# Side-chain edits in a minibinder against an Actinomycetota methyltransferase domain

The target was a methyltransferase domain-containing protein from Actinomycetota.

Target sequence: MQSPHAHHSPNDNVQHDHHDHGPREFDEAFWDARYGEKKRIWSGRPNPQLVTEAHGLPSGTALDVGCGEGADALWLAERGWHVTGVDISAVALARAAEHEQQQRENRGTAIPPVRWEHQDLTVWEPPTGTFDLVTAQYMHLPTAQREPLFRNLARAVVPGGTLLIVGHHPSDMQSGASRPDLPDLYFTAEDIVGLLDDGWEHRTIESRPREASGPDGATLAVADAVYRGRRRG

Starting minibinder, 77 residues: MTEEARRALYAEVLREARRRAREIAASDDRDLEGVFPFEDNGELMIGEVFRPPSGTIALQIFPANDPRNAYEIFFNL

Structure prediction before any mutation:
């Protein structure tokens, strides 16, 4: 029953329609019924690209940008990271804190607590030179907001620390997967390289193929843009 | 679905989102938001228009079955 209480939560669902501009009152009642029945189950699993790129890093301080309901942040915390998780959705962060509390009840209190912060990522400036790892997973913003944000994220990494940025690759718009045809929201790993100066050692620059499920269960070929770099020095 | 049809769909999605953004901007209800469904190639998608802490009205788009893949757009009103 999360949706009715989450007025600017990014996730929380819909159907019937089926016409472009049906009356809001009808659509809301319809969506409430379908949304409540199709409520997604929080898996607690981190994004696979985070696991692949970060599992070998020595723990320290981490900034998880766009942390949502906390799966990535909690995975990092369980591995000894001191995590700050930031998100634009207060409802997502409240759920993240509930998930954290459940984790502590199940595993005890040895895991470092996560600092959950409610921030508008288009105006927020993280502290410079502060984190051993800064990661943004599937943050799809227009170029005008994305580039300043990602430059600020790079500046938040300590010397010797890691920047890890992952998104859906622009080629996905032709894959058949449900990727918005809004090209300005997509970036490549090479785009990230272009935002950084020569103070960075680029460790991963990839269009990384994977499979996704299509609308009728078909397997679709999609790709992630995966960038990992280490700040020199 | 053809590339032309998908482009037309997202033009309509943005038009609907902008209409709702103007309603939110004009309202005294700071918690007002607009939520609307649409289909992209048979996949159910959600558009949600709301006012974030900064006050700049935003649209989030996400698949109904995978909200971790949200896309955000901001409106100058």
């Amino acid at each position: 029953m999360q949706s009715p209480h989450a007025h600017h939560s990014p996730n929380d669902n819909v159907q019937h329609d089926h016409h472009d501009h049906g009356p809001r009152e009808f659509d809301e009642a319809f969506w409430d019924a379908r949304y409540g029945e199709k409520k997604r189950i929080w898996s607690g699993r981190p994004n696979p690209q985070l696991v692949t790129e970060a599992h070998g890093l020595p723990s320290g301080t981490a900034l998880d940008v766009g942390c949502g309901e906390g799966a990535d942040a909690l995975w990092l915390a369980e591995r000894g990271w001191h995590v700050t998780g930031v998100d634009i959705s207060a409802v997502a962060l409240a759920r993240a804190a509930e998930h954290e509390q459940q984790q502590r009840e199940n595993r005890g209190t040895a895991i470092p607590p996560v600092r959950w912060e409610h921030q508008d990522l288009t105006v927020w400036e993280p502290p410079t030179g502060t984190f051993d790892l800064v990661t943004a997973q599937y943050m799809h913003l227009p170029t005008a907001q994305r580039e300043p944000l990602f430059r600020n994220l790079a500046r938040a990494v300590v010397p010797g620390g890691t920047l890890l940025i992952v998104g859906h690759h622009p080629s996905d718009m032709q894959s058949g997967a449900s990727r918005p045809d809004l090209p300005d929201l997509y970036f490549t790993a090479e785009d990230i390289v272009g935002l950084l100066d020569d103070g960075w050692e680029h460790r991963t620059i990839e269009s990384r193929p994977r499979e996704a499920s299509g609308p009728d269960g078909a397997t679709l070929a999609v790709a992630d843009a995966v960038y990992r770099g280490r700040r020199r020095g | 679905m053809t590339e032309e049809a998908r482009r037309a769909l997202y033009a309509e999605v943005l038009r609907e989102a902008r209409r709702r953004a103007r309603e939110i901007a004009a309202s005294d209800d700071r918690d007002l938001e607009g939520v609307f469904p649409f289909e992209d190639n048979g996949e159910l998608m959600i558009g949600e228009v709301f006012r974030p802490p900064s006050g700049t009205i935003a649209l989030q788009i996400f698949p109904a079955n995978d909200p971790r893949n949200a896309y955000e757009i901001f409106f100058n009103l």

All structures and effects on binding described here were computed, not measured.

## The loop before strand 4 and its surroundings

Under E12→L + N69→E, predicted affinity fell sharply, and the starting design remained the incumbent. Binder loop residue N69 had rested against target H168 and hydrogen-bonded to it, whereas E12, in binder helix 1, had no lasting contact. The variant could not be placed reliably on the target. Disruption near H168 was a plausible cause, although the two edits were not separated.

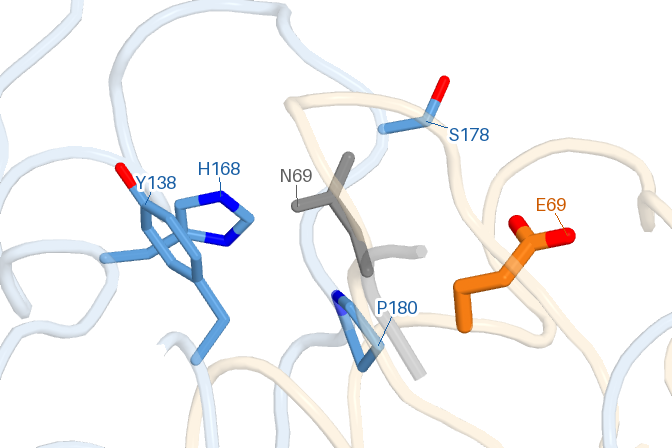
N69→E laid onto the earlier pose, with the old side chain in gray, the new one in orange, and target Y138, H168, S178 and P180 in blue. Dashes in these pictures mark polar contacts in a single prediction; a bond that most other predictions lack is treated as absent in the text.

The next variant, V35→T + N65→D, was predicted to stabilize binding and became the incumbent. Neither original residue had engaged the target steadily. Afterward, T35 in binder strand 1 grazed target E28, and loop residue D65 grazed target I41. The binder also shifted, so that its E39 hydrogen-bonded to target Y35, its L44 leaned on that tyrosine, and its P53 met target D120. This reseating may have mattered more than either light contact.

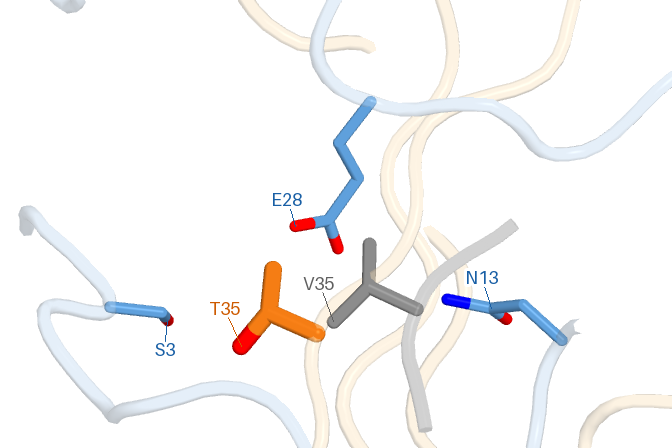
V35→T shown with target S3, N13 and E28.

The R68→M + Y71→R variant was expected to bind far less tightly than the incumbent and was dropped. Binder loop residue R68 had hydrogen-bonded to the backbone of target R45. Y71, in binder strand 4, had nestled among target H140, P180, L185 and Y186 while hydrogen-bonding to H168. No dependable pose emerged after the edits. A charged, flexible arginine probably suited that ring-rich pocket poorly, but R68→M may have contributed too.

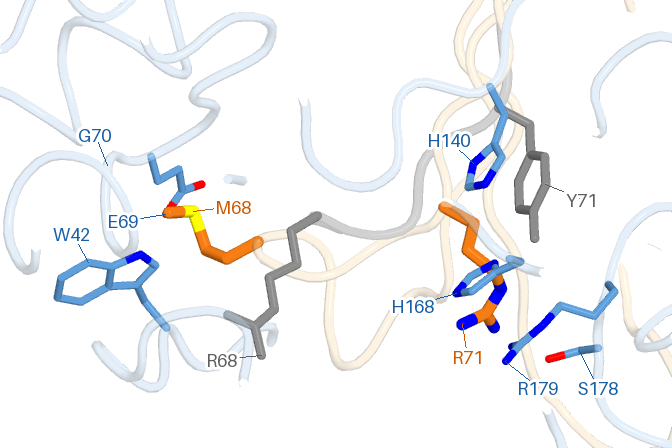
Y71→R and R68→M laid onto the earlier pose, with target W42, E69, G70, H140, H168, S178 and R179.

## Strand 3 and the binder's loops

With L9→V + I61→W, modelled affinity moved downward, and the incumbent stood. Position 9 in helix 1 made no steady contact in either form. In binder strand 3, I61 had only brushed target P180 and L182, while tryptophan pressed against both and against L185. Binder R68 gained contact with target N47, but binder R6 lost its packing with target D181. The bulky ring may have crowded this nonpolar patch more than it filled it.

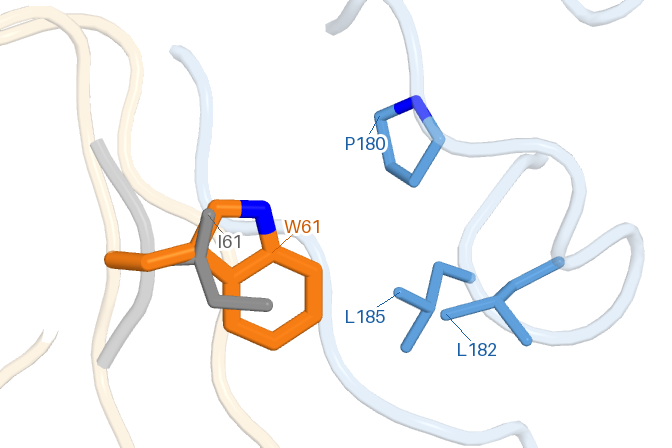
I61→W shown with target P180, L182 and L185.

For A8→Y + S54→Y, the computed verdict was strongly destabilizing for binding, and neither edit was kept. Helix position 8 stayed out of steady contact. Binder loop residue S54 had hydrogen-bonded to target D120, whereas tyrosine merely lay against it. The pose moved, breaking the hydrogen bonds from binder E39 to target Y35 and binder A70 to target H140, and parting binder P53 from D120. Tyrosine probably held its hydroxyl too far out to stand in for serine.

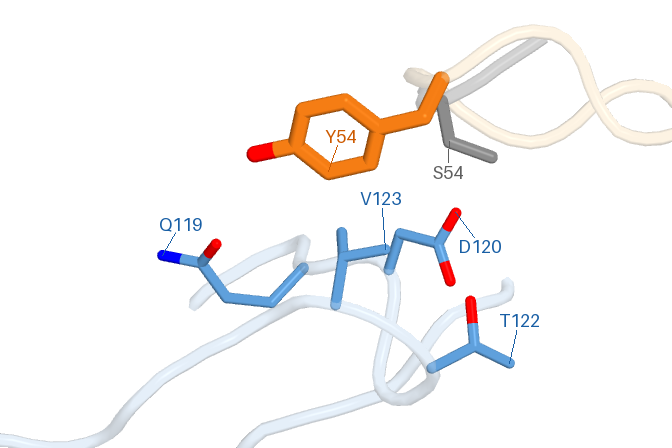
S54→Y shown with target Q119, D120, T122 and V123.

Taken alone, A70→S was predicted to bind more tightly than the incumbent and was carried forward. The backbone of this binder loop residue already hydrogen-bonded to target H140. With serine, it paired with the backbones of both Y138 and H140, and neighboring binder N69 settled against Y138. Because the new bonds involved the main chain, serine probably helped by favoring a loop shape that matched this stretch of the target.

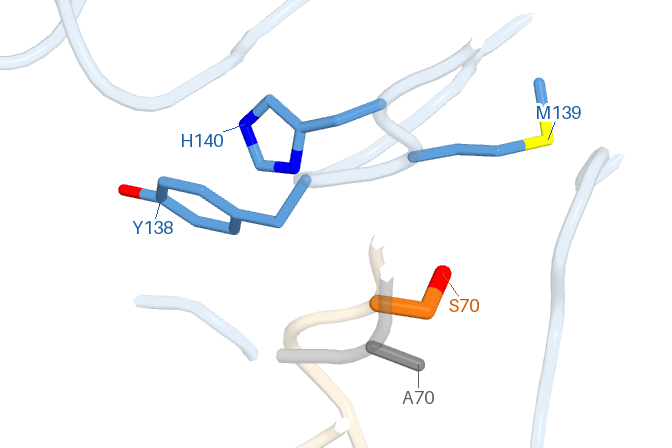
A70→S shown with target Y138, M139 and H140.

Under F36→I + N41→R, predicted affinity declined, and the edits were discarded. Position 36 in strand 1 had no stable contact before or after. Binder loop residue N41 had hydrogen-bonded to the backbone of target G176; arginine instead lay against G176 and bonded to the A177 backbone. As the binder shifted, its R6 moved from A177 to target M173. Contacts of binder D40 with target S178 and binder F50 with target I88 vanished, though others formed. The longer side chain may have displaced R6.

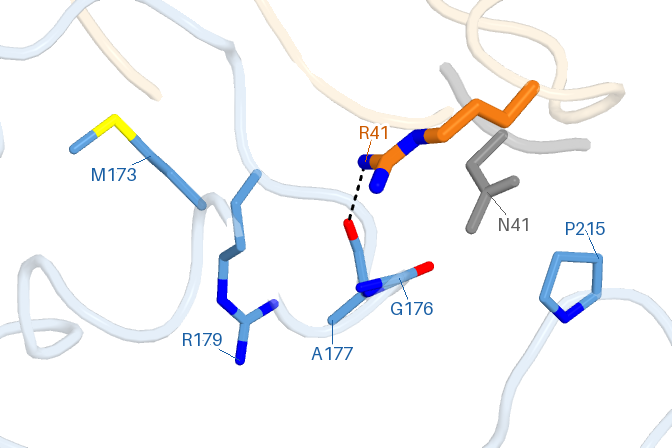
N41→R shown with target M173, G176, A177, R179 and P215.

The variant carrying S54→E + R68→M was computed to destabilize binding greatly and was not retained. Glutamate lost the serine's hydrogen bond and scarcely reached target D120, plausibly because the two acids repelled each other. Methionine met target E69 but gave up the arginine's bonds to the target backbone at R45 and P46, along with its contact with N47. The pose also shifted. Both positions had appeared in earlier large losses, so neither edit could be singled out.

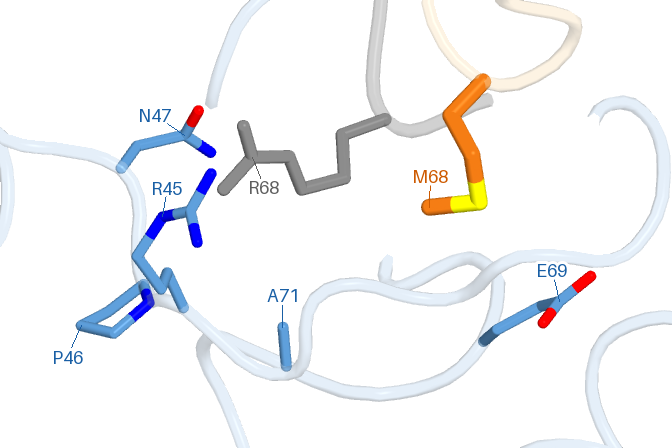
R68→M shown with target R45, P46, N47, E69 and A71.

## Strands 1, 2 and 4

On its own, E39→V was expected to bind much less tightly than the incumbent, which stayed in place. In this comparison, neither residue at this strand 1 position touched the target consistently, and the only contact change was an added backbone hydrogen bond from binder S54 to target D120. The contacts did not explain the loss.

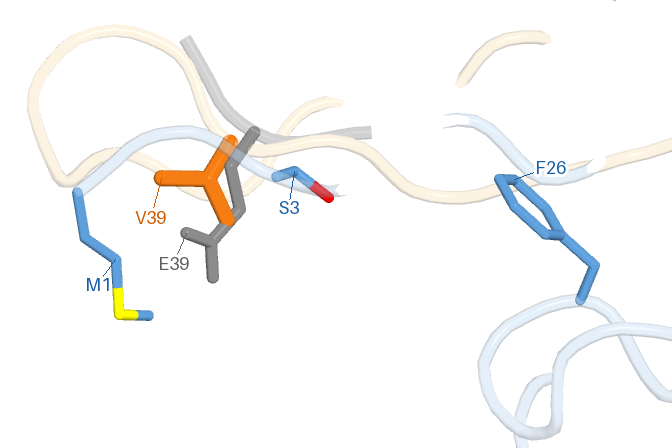
E39→V shown with target M1, S3 and F26.

With Y10→W + Y71→F, modelled affinity dropped steeply, and both tyrosines were kept. In binder helix 1, tryptophan retained target P180 and D181 but lost L182. Phenylalanine occupied the Y71 pocket but, lacking a hydroxyl, made no hydrogen bond to target H168. Binder R6, D40 and N69 also lost their respective links to target A177, S178 and Y138. Either the altered ring shape or the missing hydroxyl could have loosened the fit.

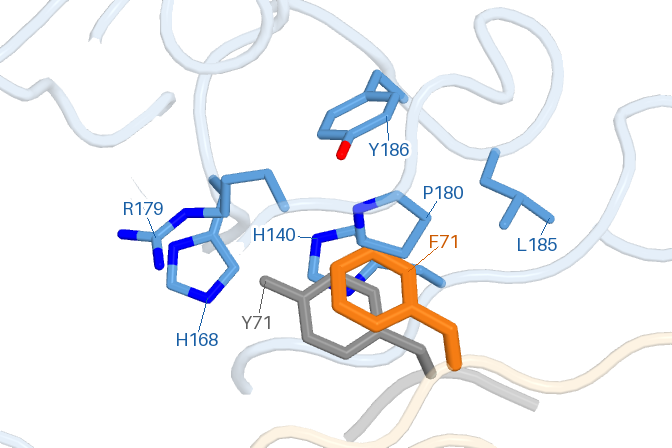
Y71→F shown with target H140, H168, R179, P180, L185 and Y186.

The single edit L44→H was predicted to be destabilizing for binding and was set aside. Leucine, in binder strand 2, had rested on target W31, whereas histidine lay against target Y35. The pose changed, costing binder R6 its bond to target A177 and binder F74 its contact with target I88. This aromatic face of the target appeared to prefer a nonpolar partner to the more polar imidazole.

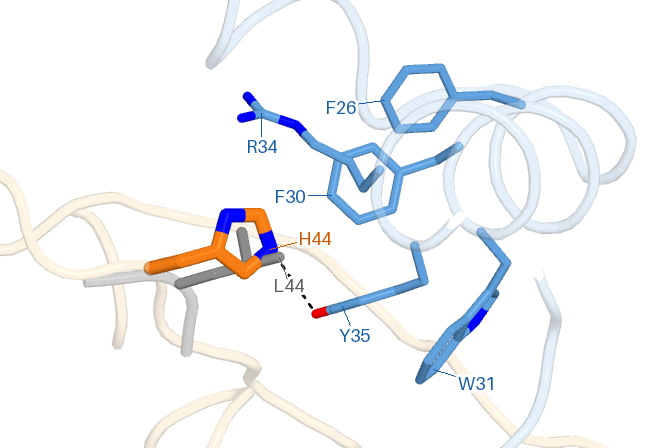
L44→H shown with target F26, F30, W31, R34 and Y35.

The E48→H + E72→L variant was expected to bind more tightly than the incumbent and replaced it. Position 48 in strand 2 stayed peripheral, skimming target S89 and V91 before and only S89 afterward. In strand 4, leucine preserved the backbone pairing with target H140 and the contact with L141, and also reached target I88. Binder R6 gained a bond to the backbone of target G176. Replacing an acid with a hydrocarbon beside these aliphatic residues was a reasonable explanation, though E72→L was never tested alone.

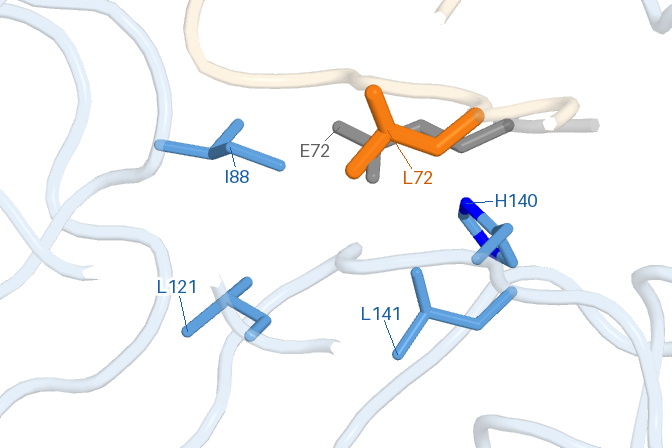
E72→L shown with target I88, L121, H140 and L141.

## Loop contacts, helix 1 and the adjoining sheet

Under P52→R + S70→T, predicted affinity moved downward, leaving the incumbent unchanged. Arginine kept the loop proline's contacts with target I88 and D120, adding a salt bridge to D120 and a hydrogen bond to T122. Threonine preserved the serine's backbone bonds, but binder F74 lost target I88. The added polar contacts thus brought no net gain, perhaps because proline's rigidity was lost or the branched threonine strained its loop.

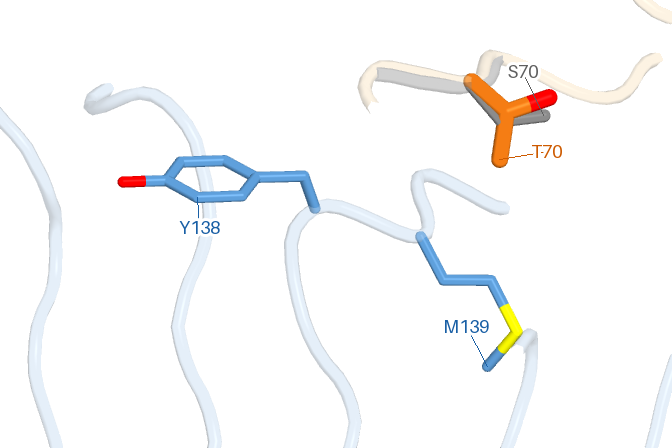
S70→T shown with target Y138 and M139.

For R22→Q, the computed verdict was roughly neutral for binding, and the edit was not adopted. Neither side chain at this helix 1 position held a steady contact with the target, consistent with a site that contributed little to the interface.

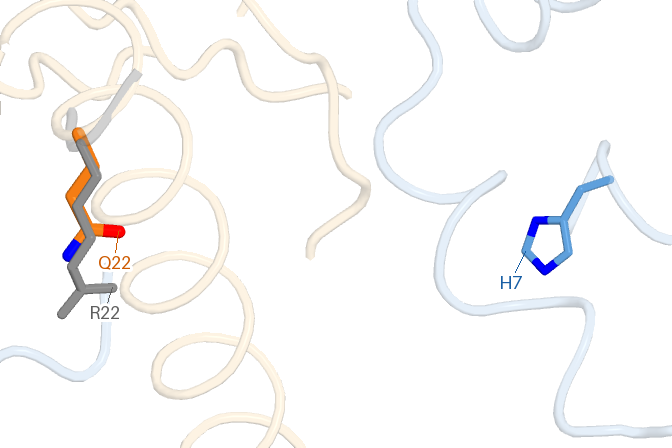
R22→Q shown with target H7.

The A8→L + F38→Q variant was predicted to bind less tightly than the incumbent and was dropped. Position 8 again had no lasting contact. F38, in binder strand 1, had lain against target F26, and glutamine found no replacement partner. In the shifted pose, binder E16 and F36 also left F26, and binder R7 exchanged its salt bridge to target D181 for a backbone hydrogen bond. Removing the ring probably undid an aromatic cluster around F26.

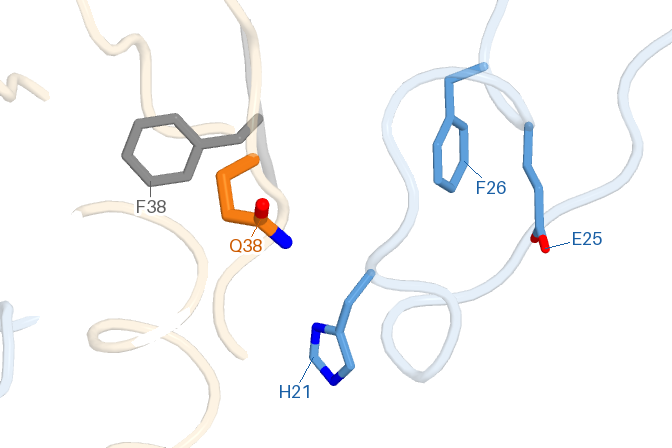
F38→Q shown with target H21, E25 and F26.

With R6→K + S54→T, modelled affinity hardly moved, and the incumbent was retained. In helix 1, arginine had bonded to the target backbone at G176 and A177; lysine bonded at A177 and R179 and stayed against D181. Threonine kept a hydrogen bond to target D120, lost the one made by the binder backbone, and added contact with V123. Each edit seemed to conserve the useful chemistry, a long cation at 6 and a small hydroxyl side chain at 54.

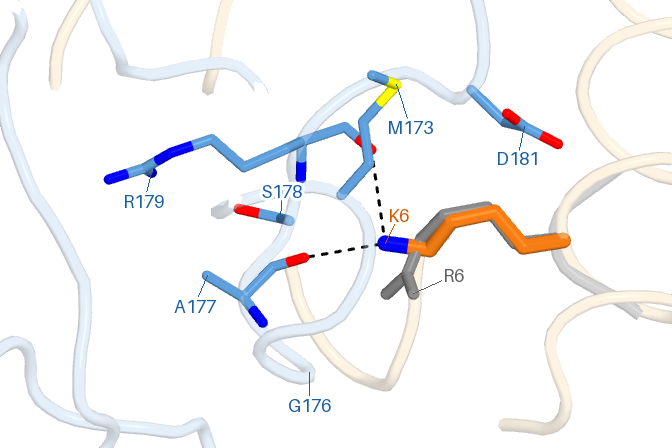
R6→K shown with target M173, G176, A177, S178, R179 and D181.

The pair E39→D + N69→D was predicted to be about neutral for binding and was not carried forward. Binder E39 by now touched target W31 and hydrogen-bonded to Y35, and the shorter aspartate did neither. Binder D69 hydrogen-bonded to target H168 but left Y138, while binder Y71 lost its bond to H168 and binder N41 its bond to target G176. Unless the edits offset each other, those lost bonds were dispensable. The result also suggested that negative charge alone did not explain the loss with E12→L + N69→E.

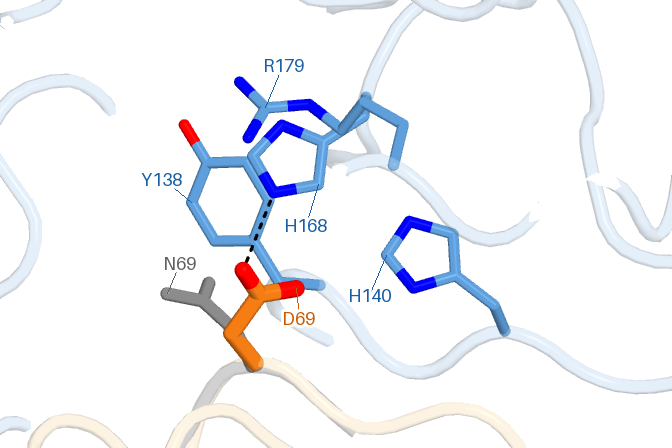
N69→D shown with target Y138, H140, H168 and R179.

The I61→K + I73→L variant was expected to bind far less tightly than the incumbent and was rejected. Lysine grazed target S178 and P180, where isoleucine had grazed P180 and L182. In binder strand 4, leucine kept target L185 but lost L182. Both edits therefore withdrew from L182, and placing a charge beside this nonpolar patch may have added to the cost.

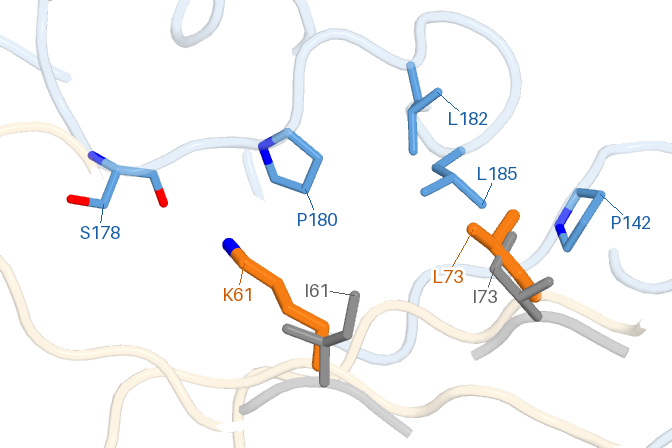
I73→L and I61→K shown with target P142, S178, P180, L182 and L185.

## The interface as a whole

The best design carried V35→T + E48→H + N65→D + A70→S + E72→L. It was predicted to bind far better than the starting design, with a confidently modelled interface.

Final sequence: MTEEARRALYAEVLREARRRAREIAASDDRDLEGTFPFEDNGELMIGHVFRPPSGTIALQIFPADDPRNSYLIFFNL

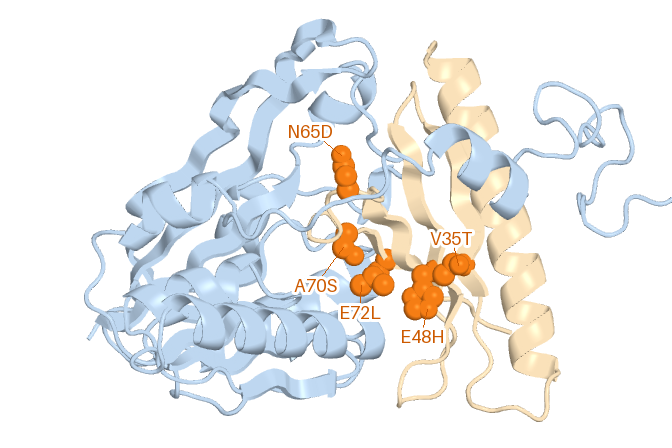
The whole final complex, with the target in pale blue, the binder in pale orange, and side chains that differ from the start as orange spheres.

The predictions favored a binder whose residues 70 to 74 ran along target Y138 to P142. That meant serine at 70 for backbone pairing, the only gain traced to a single edit, and tyrosine at 71 among target H140, P180, L185 and Y186. Nonpolar side chains followed, with binder L72 and F74 against target I88 and L141, and binder I73 against target L182 and L185.

Around this core, the predictions favored a long cation at binder position 6 and tyrosine at 10 near target D181, serine or threonine at 54 for target D120, phenylalanine at 38 for target F26, and leucine at 44 near target W31 and Y35. An acid of either length appeared acceptable at 39.

The clearest edits to avoid were E39→V and L44→H, each predicted to weaken binding alone. Paired edits argued less directly against bulk or negative charge at 54, tryptophan or lysine at 61, arginine at 41 or 52, glutamate at 69, and replacing binder F38, R68 or Y71. Added contacts did not reliably improve predicted binding, and the favored side chains were generally those that matched their surroundings in size and polarity.